Engineer: Which surface of this Myxococcota thioredoxin does the antibody Fv cover?

Target: MSIADQLFASPGLTVVDFTAAWCGPCRQLAPVLHEIEQAYAGRARVVEVDTDEEPALAQAFRVTAMPTVVLLRDGREVGRFVGARPKKFVVGVVERALAGDVAIASP

Starting design: VH: EVKLEESGGGLVQPGGSMKLSCVASGITFSDYAISWVRQSPEKGLEWVAEIGTKKSNYATHYAASVKGRFTISRDDSKSSVYLQMNNLRPEDTGIYYCTTIRFGFNAYKYWGQGTSLTVSS VL: DIVLTQSPASLAVSLGQRATISCRASESLRDGSLNLLNWFQQRPGQPPKLLIYAGLLLASGVPARFSGSGSGTDFSLNIHPMEEDDTAMYFCQQSRSDRHTFGGGTKLEIK

The two are predicted to dock like this:
């Protein structure tokens, strides 16, 4: 199953982390997203996309900076944010996406 | 292996009725919205009807050219979708394909081989 | 309904060269960041086969010589290098609206 298929593999919320190995802020965000994945098991999925391995997918989502996190609900983008963020910020975005309130998170 | 197999086509006179069936295997059928797409030399590929999944409460949508005459339905326990076609017209002539969109995936990935319908006097 | 206009209607390309097929939509096919425009190949006697989705994403099992580009209303399918098996009809299709529509098709053949 391709990464693109994984993004749409189940209904509900998918948190897509567009990342790269060379990206310092991405390394800061990764443990935060790991905590989110654990805390929201069954309610949200976290998917990492390495932009060097998946340039077409990054282009399709118009990723221009690292990290970019895109929130998909039922295959449709409902929000995104750029850069490493503290857990409380990320939780807020995830909770709004789960509740159906669109989070236009552009700090 | 994913298979979609259409059946029920044939020759019918204008004003007549026909019911098409499509049986799927090799997928979790209930996860897919199912569409009928027809093809003729005159109009090319033309989307006809769609039925959603349980999540959408099996919402249906129809092309304007068939609305009121065609009814799409599905039976997830039989992995089957149906197209009841009434008051058929010569312009309904073509090859009818069943095809799938997975929930969240916005492209027709799996297609049947098609069943031919000819509406002619 | 959203109208998709393909050009050219017919194209002959020498083996190993580049084939380019265009699709223009009557309104934008963007939904958020994604362009909901797909490309299909149809060989004689066969159903359509998905090649490209979301404007540029290669479907599983499709050779890398197929590629998509474009955004909004203007899209292209490129085939490079052209091979004998690529002789077929090619269609664009939009999923931006509930009423999906197809382009009129482009016949591609070896020159």
């Amino acid at each position: 199953m391709s990464i693109a298929d994984q993004l749409f593999a189940s209904p509900g919320l998918t948190v897509v982390d567009f990342t790269a190995a060379w990206c310092g802020p991405c390394r800061q965000l990764a443990p935060v997203l790991h905590e989110i994945e654990q805390a929201y098991a069954g309610r949200a999925r976290v998917v990492e996309v390495d932009t060097d391995e998946e340039p077409a997918l990054a282009q399709a989502f118009r990723v221009t900076a690292m990290p970019t996190v895109v929130l998909l609900r039922d295959g449709r983008e409902v929000g995104r944010f750029v850069g490493a963020r503290p857990k409380k910020f990320v939780v807020g975005v995830v909770e709004r996406a789960l509740a159906g309130d669109v989070a236009i998170a552009s700090p | 292996e994913v298979k979609l197999e259409e059946s029920g086509g044939g020759l019918v006179q204008p004003g007549g009725s026909m019911k098409l069936s499509c049986v799927a295997s090799g997928i979790t059928f209930s996860d897919y919205a199912i569409s009928w797409v027809r093809q003729s030399p005159e109009k090319g590929l033309e989307w006809v009807a769609e039925i959603g999944t349980k999540k959408s409460n099996y919402a249906t949508h129809y092309a304007a050219s068939v609305k009121g005459r065609f009814t799409i339905s599905r039976d997830d326990s039989k992995s089957s979708v149906y197209l009841q076609m009434n008051n058929l017209r010569p312009e309904d002539t073509g090859i009818y394909y069943c095809t799938t969109i997975r929930f969240g995936f916005n492209a027709y990935k799996y297609w049947g081989q098609g069943t031919s319908l000819t509406v002619s006097s | 309904d959203i109208v998709l206009t393909q050009s050219p209607a017919s194209l002959a390309v020498s083996l190993g060269q580049r084939a380019t097929i265009s699709c223009r939509a009557s309104e934008s096919l963007r939904d958020g960041s994604l362009n909901l425009l797909n490309w299909f190949q149809q060989r004689p006697g066969q159903p359509p086969k998905l090649l490209i989705y979301a404007g540029l994403l290669l479907a599983s099992g499709v050779p890398a010589r197929f590629s998509g580009s474009g955004s909004g209303t203007d899209f292209s399918l490129n085939i490079h290098p052209m091979e004998e098996d690529d002789t077929a009809m090619y269609f664009c299709q939009q999923s931006r609206s509930d009423r999906h529509t197809f382009g009129g098709g482009t016949k591609l053949e070896i020159k």

Analyst: It covers the N-terminal helix, a second helix, and neighbouring loops and strand. Every structure and outcome here is inferred from computation, and none is measured. Antibody residues are marked HC or LC for heavy or light chain, numbered sequentially along each; unmarked residues are the target's. Each trial is compared with the best design so far, the reference.

Engineer: Is weaker binding expected with LC Tyr53 to His and LC Leu57 to Met?

Analyst: Yes, much weaker binding is predicted. The framework tyrosine rests against Ala4, and the CDR-L2 leucine against Ala56, Leu57 and Ala60. The variant cannot be placed reliably, so neither replacement can be singled out.

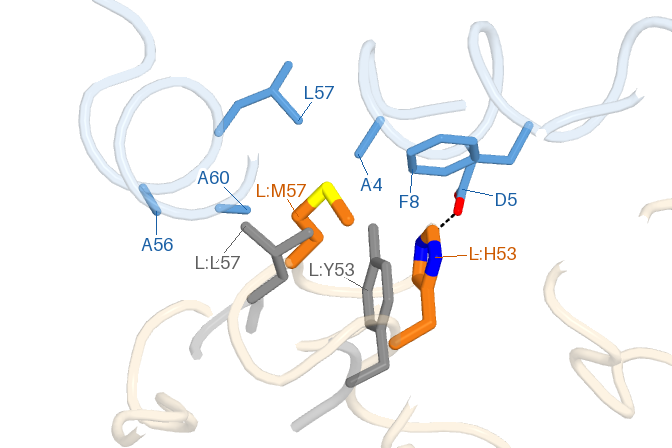
LC Tyr53 to His and LC Leu57 to Met, old side chains gray and new orange, with target Ala4, Ala56, Leu57 and Ala60 in blue. The close-ups each come from a single predicted structure, whose polar contacts are dashed; the text follows the consensus of the predictions, so the two can differ.

Engineer: What is the net effect of HC Lys109 to His and LC Leu56 to Trp?

Analyst: A large predicted loss. The lysine pairs with Asp5, and the leucine lies on Ala56, Gln59 and Ala60. Tryptophan may crowd that helix, but no dependable structure emerges.

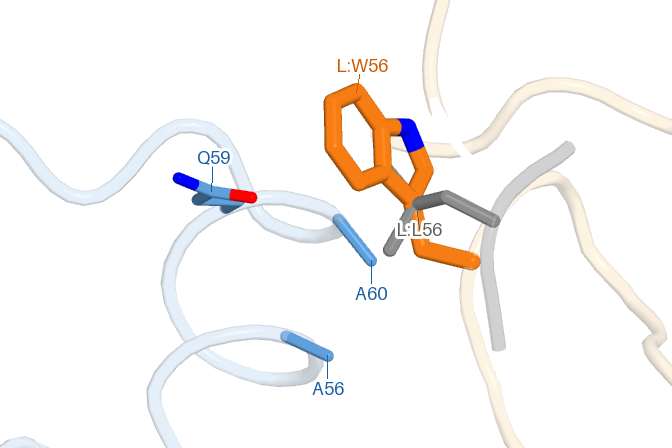
LC Leu56 to Trp beside target Ala56, Gln59 and Ala60.

Engineer: Should I expect HC Ile34 to Ala and LC Ala59 to Lys to change binding?

Analyst: Expect a change for the better; this becomes the reference. Neither original residue holds a steady contact. The lysine forms a salt bridge with Asp5, and LC Ser60 gains a hydrogen bond to Ser2's backbone. Charge pairing plausibly helps, though the new alanine could act indirectly.

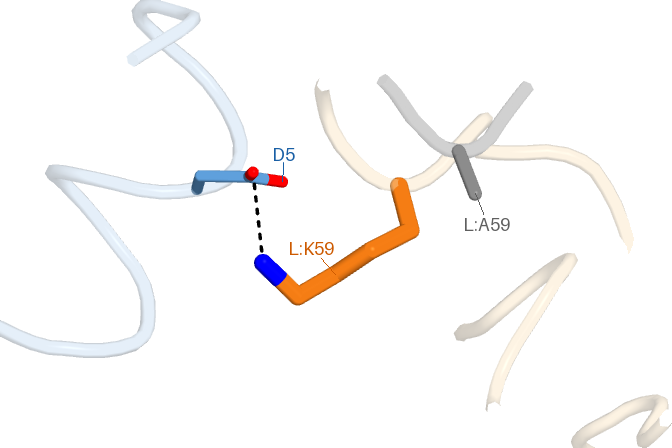
LC Ala59 to Lys beside target Asp5.

Engineer: How would HC Phe103 to Arg, HC Phe105 to Thr, LC Ser33 to Thr and LC Asn35 to Asp change engagement?

Analyst: They greatly weaken predicted engagement. The arginine bonds to Ala9's backbone, the aspartate pairs with Arg62, and HC Thr105 still touches Phe8. However, LC position 33 loses its Arg80 hydrogen bond, and LC Lys59 its salt bridge. Blame cannot be assigned among the four.

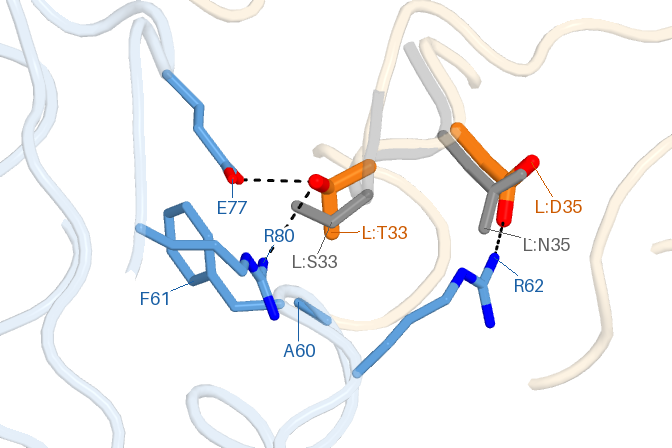
LC Ser33 to Thr and LC Asn35 to Asp near target Arg62, Glu77 and Arg80.

Engineer: Is the variant with LC Leu34 to Val and LC Ser60 to Lys predicted to bind less well?

Analyst: Yes, far weaker binding is expected, with no trustworthy pose. The leucine occupies a hydrophobic patch of Phe8, Ala60 and Phe61, while the serine hydrogen-bonds to Ser2 and Asp5. Disturbing either could explain it.

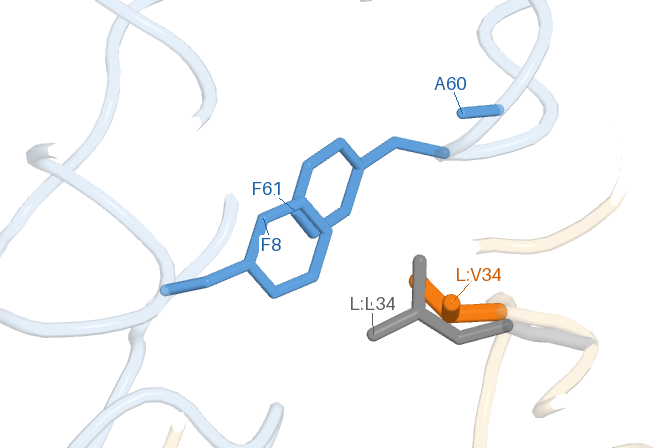
LC Leu34 to Val beside target Phe8, Ala60 and Phe61.

Engineer: What is the net effect of HC Phe103 to Arg and LC Asp31 to Phe?

Analyst: A large computed loss. The original phenylalanine covers Ala9 through Pro11 and Asp74, and the aspartate pairs with Arg76. The variant's placement is too uncertain to explain why.

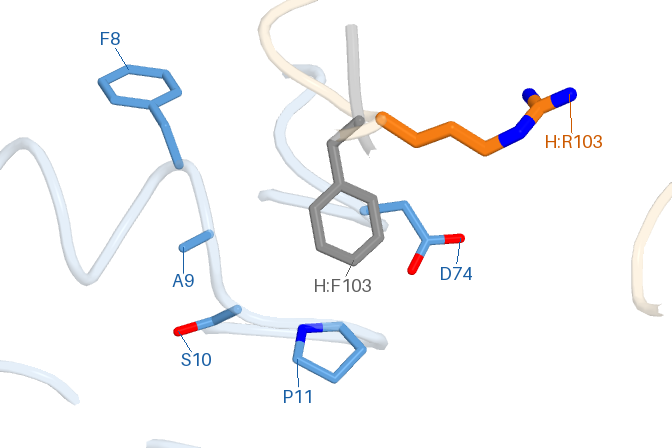
HC Phe103 to Arg, laid onto the reference pose, near target Ala9, Pro11 and Asp74.

Engineer: Should I expect LC Arg30 to Trp and LC Asn35 to Asp to leave binding intact?

Analyst: Expect a large improvement, giving a new reference. In CDR-L1, the old arginine sits against the similarly charged Arg62. Tryptophan keeps that contact without the charge, and aspartate makes a salt bridge where asparagine only grazes Arg62. Trading repulsion for attraction probably helps, although LC Asp31 loses Arg76.

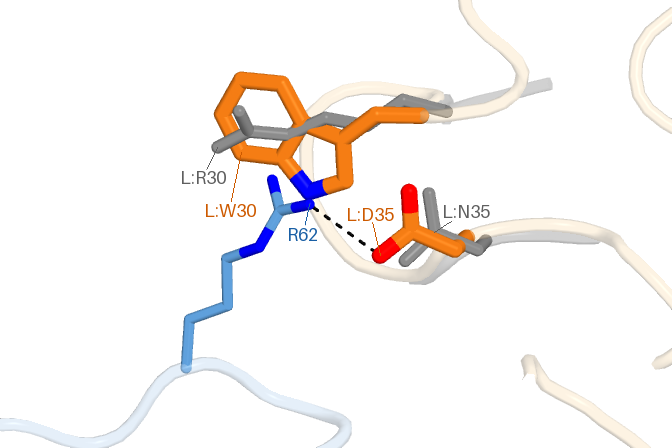
LC Arg30 to Trp and LC Asn35 to Asp around target Arg62.

Engineer: How would HC Arg102 to Leu, HC Phe103 to Arg, HC Phe105 to Thr and HC Lys109 to Phe, all in CDR-H3, change engagement?

Analyst: They strengthen modelled engagement and join the reference. Leucine covers Phe8 and Ala9, and phenylalanine reaches Met1 and Asp5, both replacing largely idle charged side chains. The new arginine adds a bond to Ala9's backbone, and threonine retains Phe8. Added packing may outweigh the lost LC Lys59 salt bridge, but no replacement is isolated.

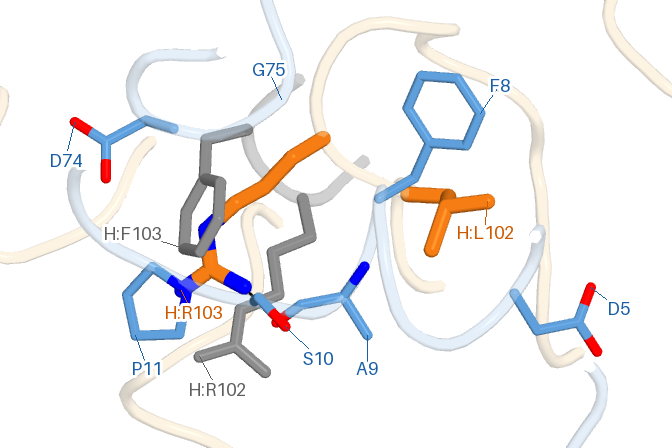
HC Arg102 to Leu and HC Phe103 to Arg near target Phe8, Ala9 and Asp74.

Engineer: Is weaker binding expected from HC Gly104 to Asp and LC Leu56 to Lys?

Analyst: Yes, weaker binding is predicted. The glycine skims Asp74, Gly75 and Arg76, whereas aspartate finds no stable partner, perhaps repelled by Asp74. Lysine keeps only Gln59 of the leucine's contacts.

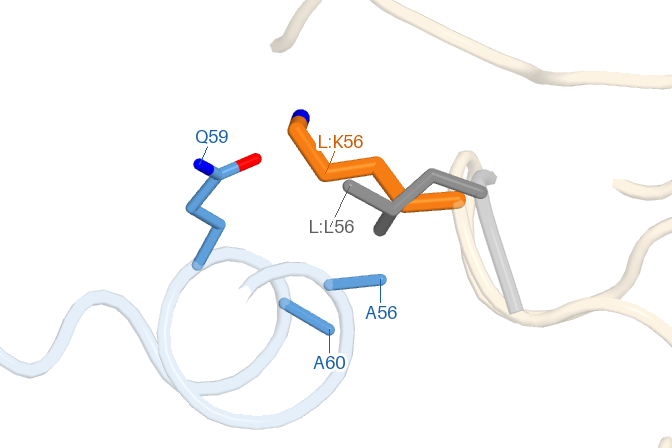
LC Leu56 to Lys beside target Ala56, Gln59 and Ala60.

Engineer: What is the net effect of HC Thr105 to Ala and LC Leu34 to Phe?

Analyst: A large predicted loss. Both still touch Phe8, but the phenylalanine misses Ala60, and LC Ser33 releases Glu77. The ring may fit poorly and shift CDR-L1.

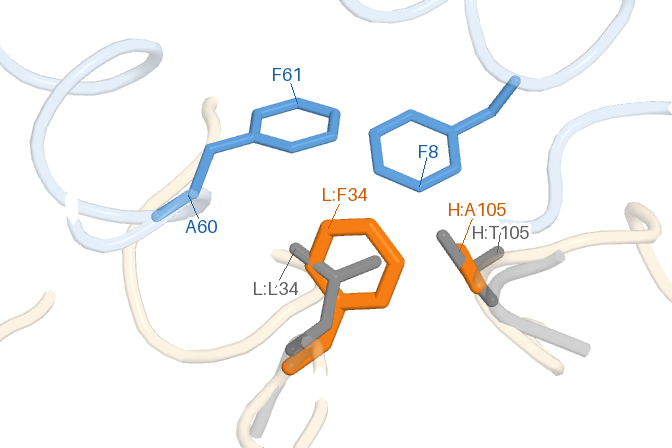
LC Leu34 to Phe and HC Thr105 to Ala near target Phe8, Ala60 and Phe61.

Engineer: Should I expect HC Arg103 to Leu and LC Leu34 to Tyr to change binding?

Analyst: Expect a change much for the worse. Leucine trades the Ala9 hydrogen bond for a backbone bond with Phe8, and tyrosine bonds to Gly75's backbone. Yet the same Ala60 and Glu77 contacts disappear, again suggesting a poorly fitting ring.

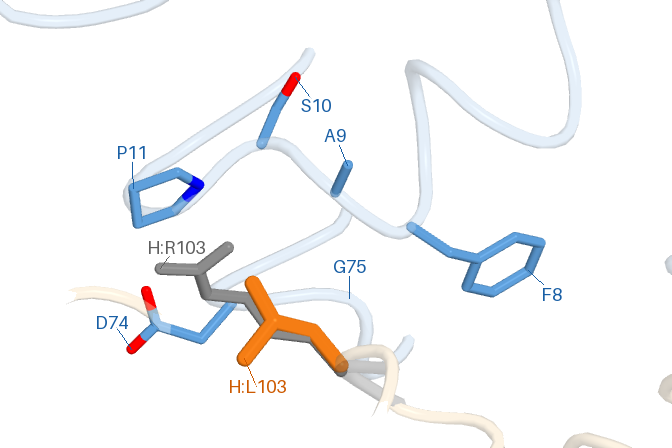
HC Arg103 to Leu near target Phe8, Ala9, Pro11 and Asp74.

Engineer: How would HC Tyr32 to Glu and HC Gly104 to Leu change engagement?

Analyst: They sharply weaken predicted engagement. Glutamate loses the tyrosine's faint touch on Ala9, while leucine gains packing against Phe8, Gly75 and Arg76. These contacts do not explain the loss; CDR-H3 may need glycine's backbone freedom.

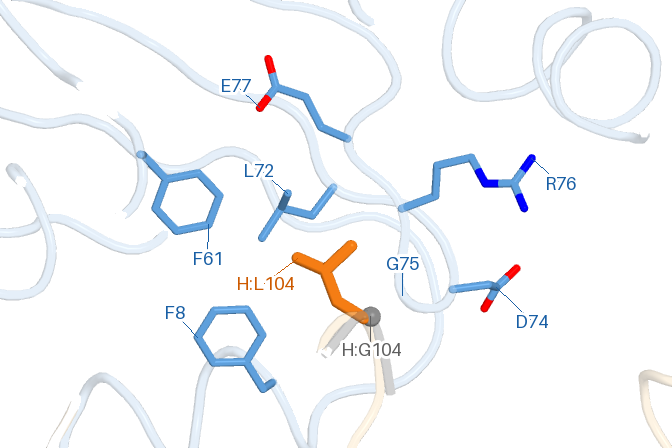
HC Gly104 to Leu near target Phe8, Gly75 and Arg76.

Engineer: Would HC Tyr32 to Glu, LC Ser33 to Lys, LC Tyr53 to Arg and LC Leu56 to Gln be expected to weaken binding?

Analyst: Yes, much weaker binding is predicted. In the reference, LC Tyr53 hydrogen-bonds to Ala4 and Asp5 and leans on Phe8, the serine holds Glu77, and the leucine covers the second helix. With no credible pose, the cause stays open.

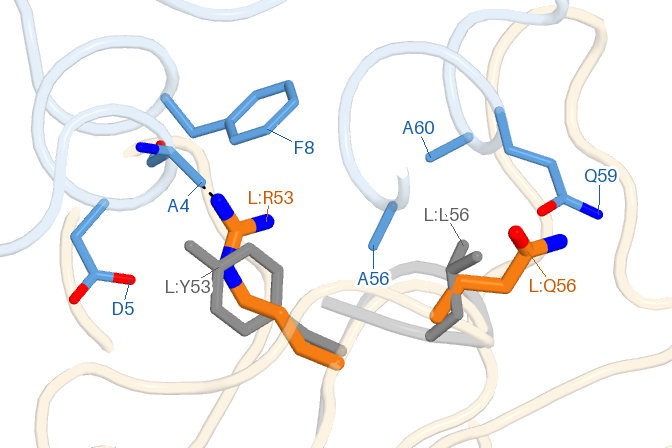
LC Tyr53 to Arg and LC Leu56 to Gln near target Ala4, Asp5, Phe8 and Gln59.

Engineer: What is the net effect of LC Ser33 to Arg and LC Leu34 to Lys?

Analyst: A large modelled loss. Arginine gains a salt bridge with Glu77, but lysine gives up Ala60 and Phe61. A charge probably suits this hydrophobic patch badly.

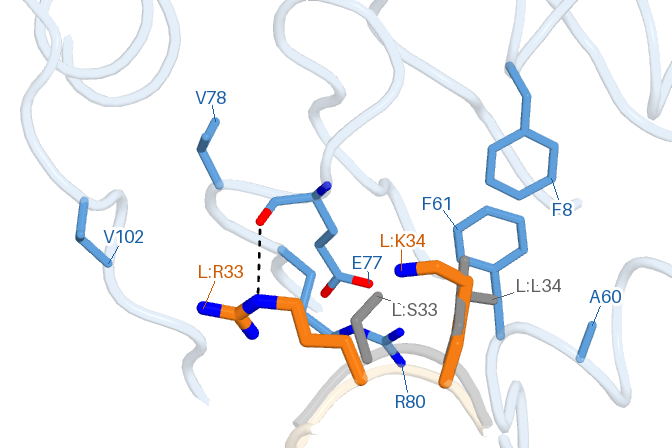
LC Ser33 to Arg and LC Leu34 to Lys near target Phe8, Phe61 and Glu77.

Engineer: Should I expect HC Asp31 to Glu and LC Trp30 to Gln to leave binding intact?

Analyst: Expect it to stay about intact; the reference stands. Neither acid engages the target steadily, and glutamine replaces packing on Arg62 with a hydrogen bond. Tryptophan's ring therefore seems dispensable.

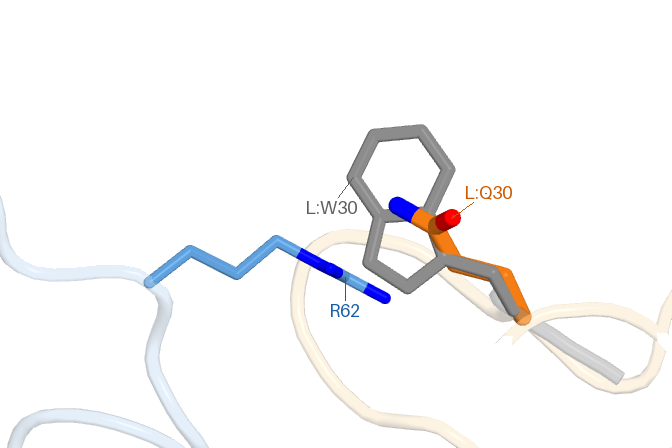
LC Trp30 to Gln beside target Arg62.

Engineer: How would HC Tyr32 to Lys and LC Leu58 to Arg change engagement?

Analyst: They leave predicted engagement essentially unchanged, and neither is kept. Both look peripheral: lysine loses a glancing contact with Ala9, and arginine, like leucine, merely brushes Ser2 and Asp5.

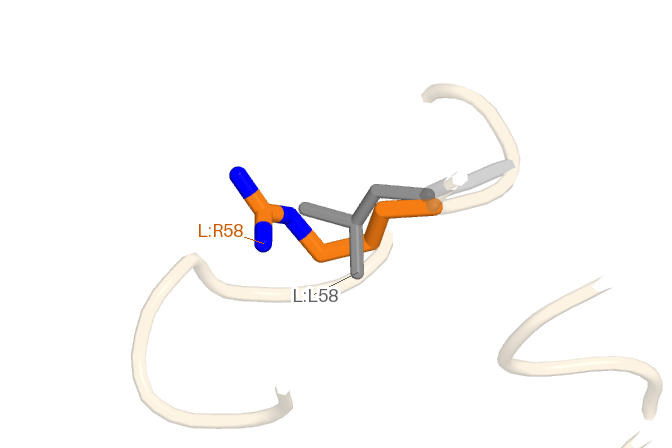
LC Leu58 to Arg, with no target residue near enough to draw.

Engineer: Is the variant with HC Leu102 to Met and LC Leu56 to Asn predicted to bind less well?

Analyst: No, comparable binding is expected, and the reference stays. Methionine preserves the Phe8 and Ala9 contacts. Asparagine exchanges helix packing for a hydrogen bond to Ala56's backbone, which may compensate.

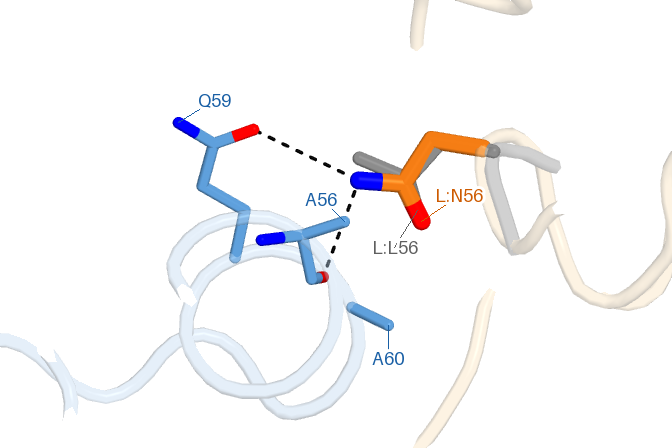
LC Leu56 to Asn beside target Ala56, Gln59 and Ala60.

Engineer: Which design is best overall?

Analyst: The one carrying HC Ala34, Leu102, Arg103, Thr105 and Phe109 with LC Trp30, Asp35 and Lys59. Its interface is confidently modelled, and it is predicted to bind far better than the start.

Final design: VH: EVKLEESGGGLVQPGGSMKLSCVASGITFSDYAASWVRQSPEKGLEWVAEIGTKKSNYATHYAASVKGRFTISRDDSKSSVYLQMNNLRPEDTGIYYCTTILRGTNAYFYWGQGTSLTVSS VL: DIVLTQSPASLAVSLGQRATISCRASESLWDGSLDLLNWFQQRPGQPPKLLIYAGLLLKSGVPARFSGSGSGTDFSLNIHPMEEDDTAMYFCQQSRSDRHTFGGGTKLEIK

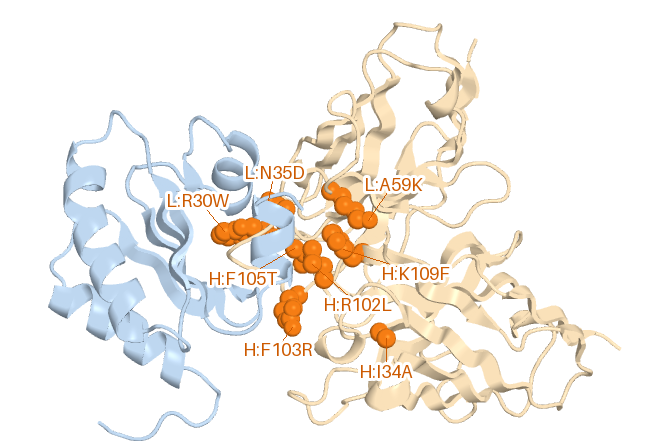
The final complex, target pale blue and binder pale orange, with changed side chains as orange spheres.

Engineer: What does this target want from a binder?

Analyst: Replacements always come in groups, so individual preferences are inferences. The predictions favor aliphatic packing around Phe8, with leucine at LC 34 and leucine or methionine at HC 102. Along the N-terminal helix they favor keeping LC Tyr53, LC Ser60 and HC Phe109, with HC Arg103 bonding to Ala9's backbone. Arg62 appears to prefer an acid at LC 35 together with a neutral residue at LC 30. LC Ser33 holds Glu77, HC Lys55 pairs with Asp74, and LC Leu57 covers the second helix beside leucine or asparagine at LC 56.

The predictions disfavor shorter, aromatic or positively charged side chains at LC 34, replacing HC Gly104, and positive charge beside Arg62.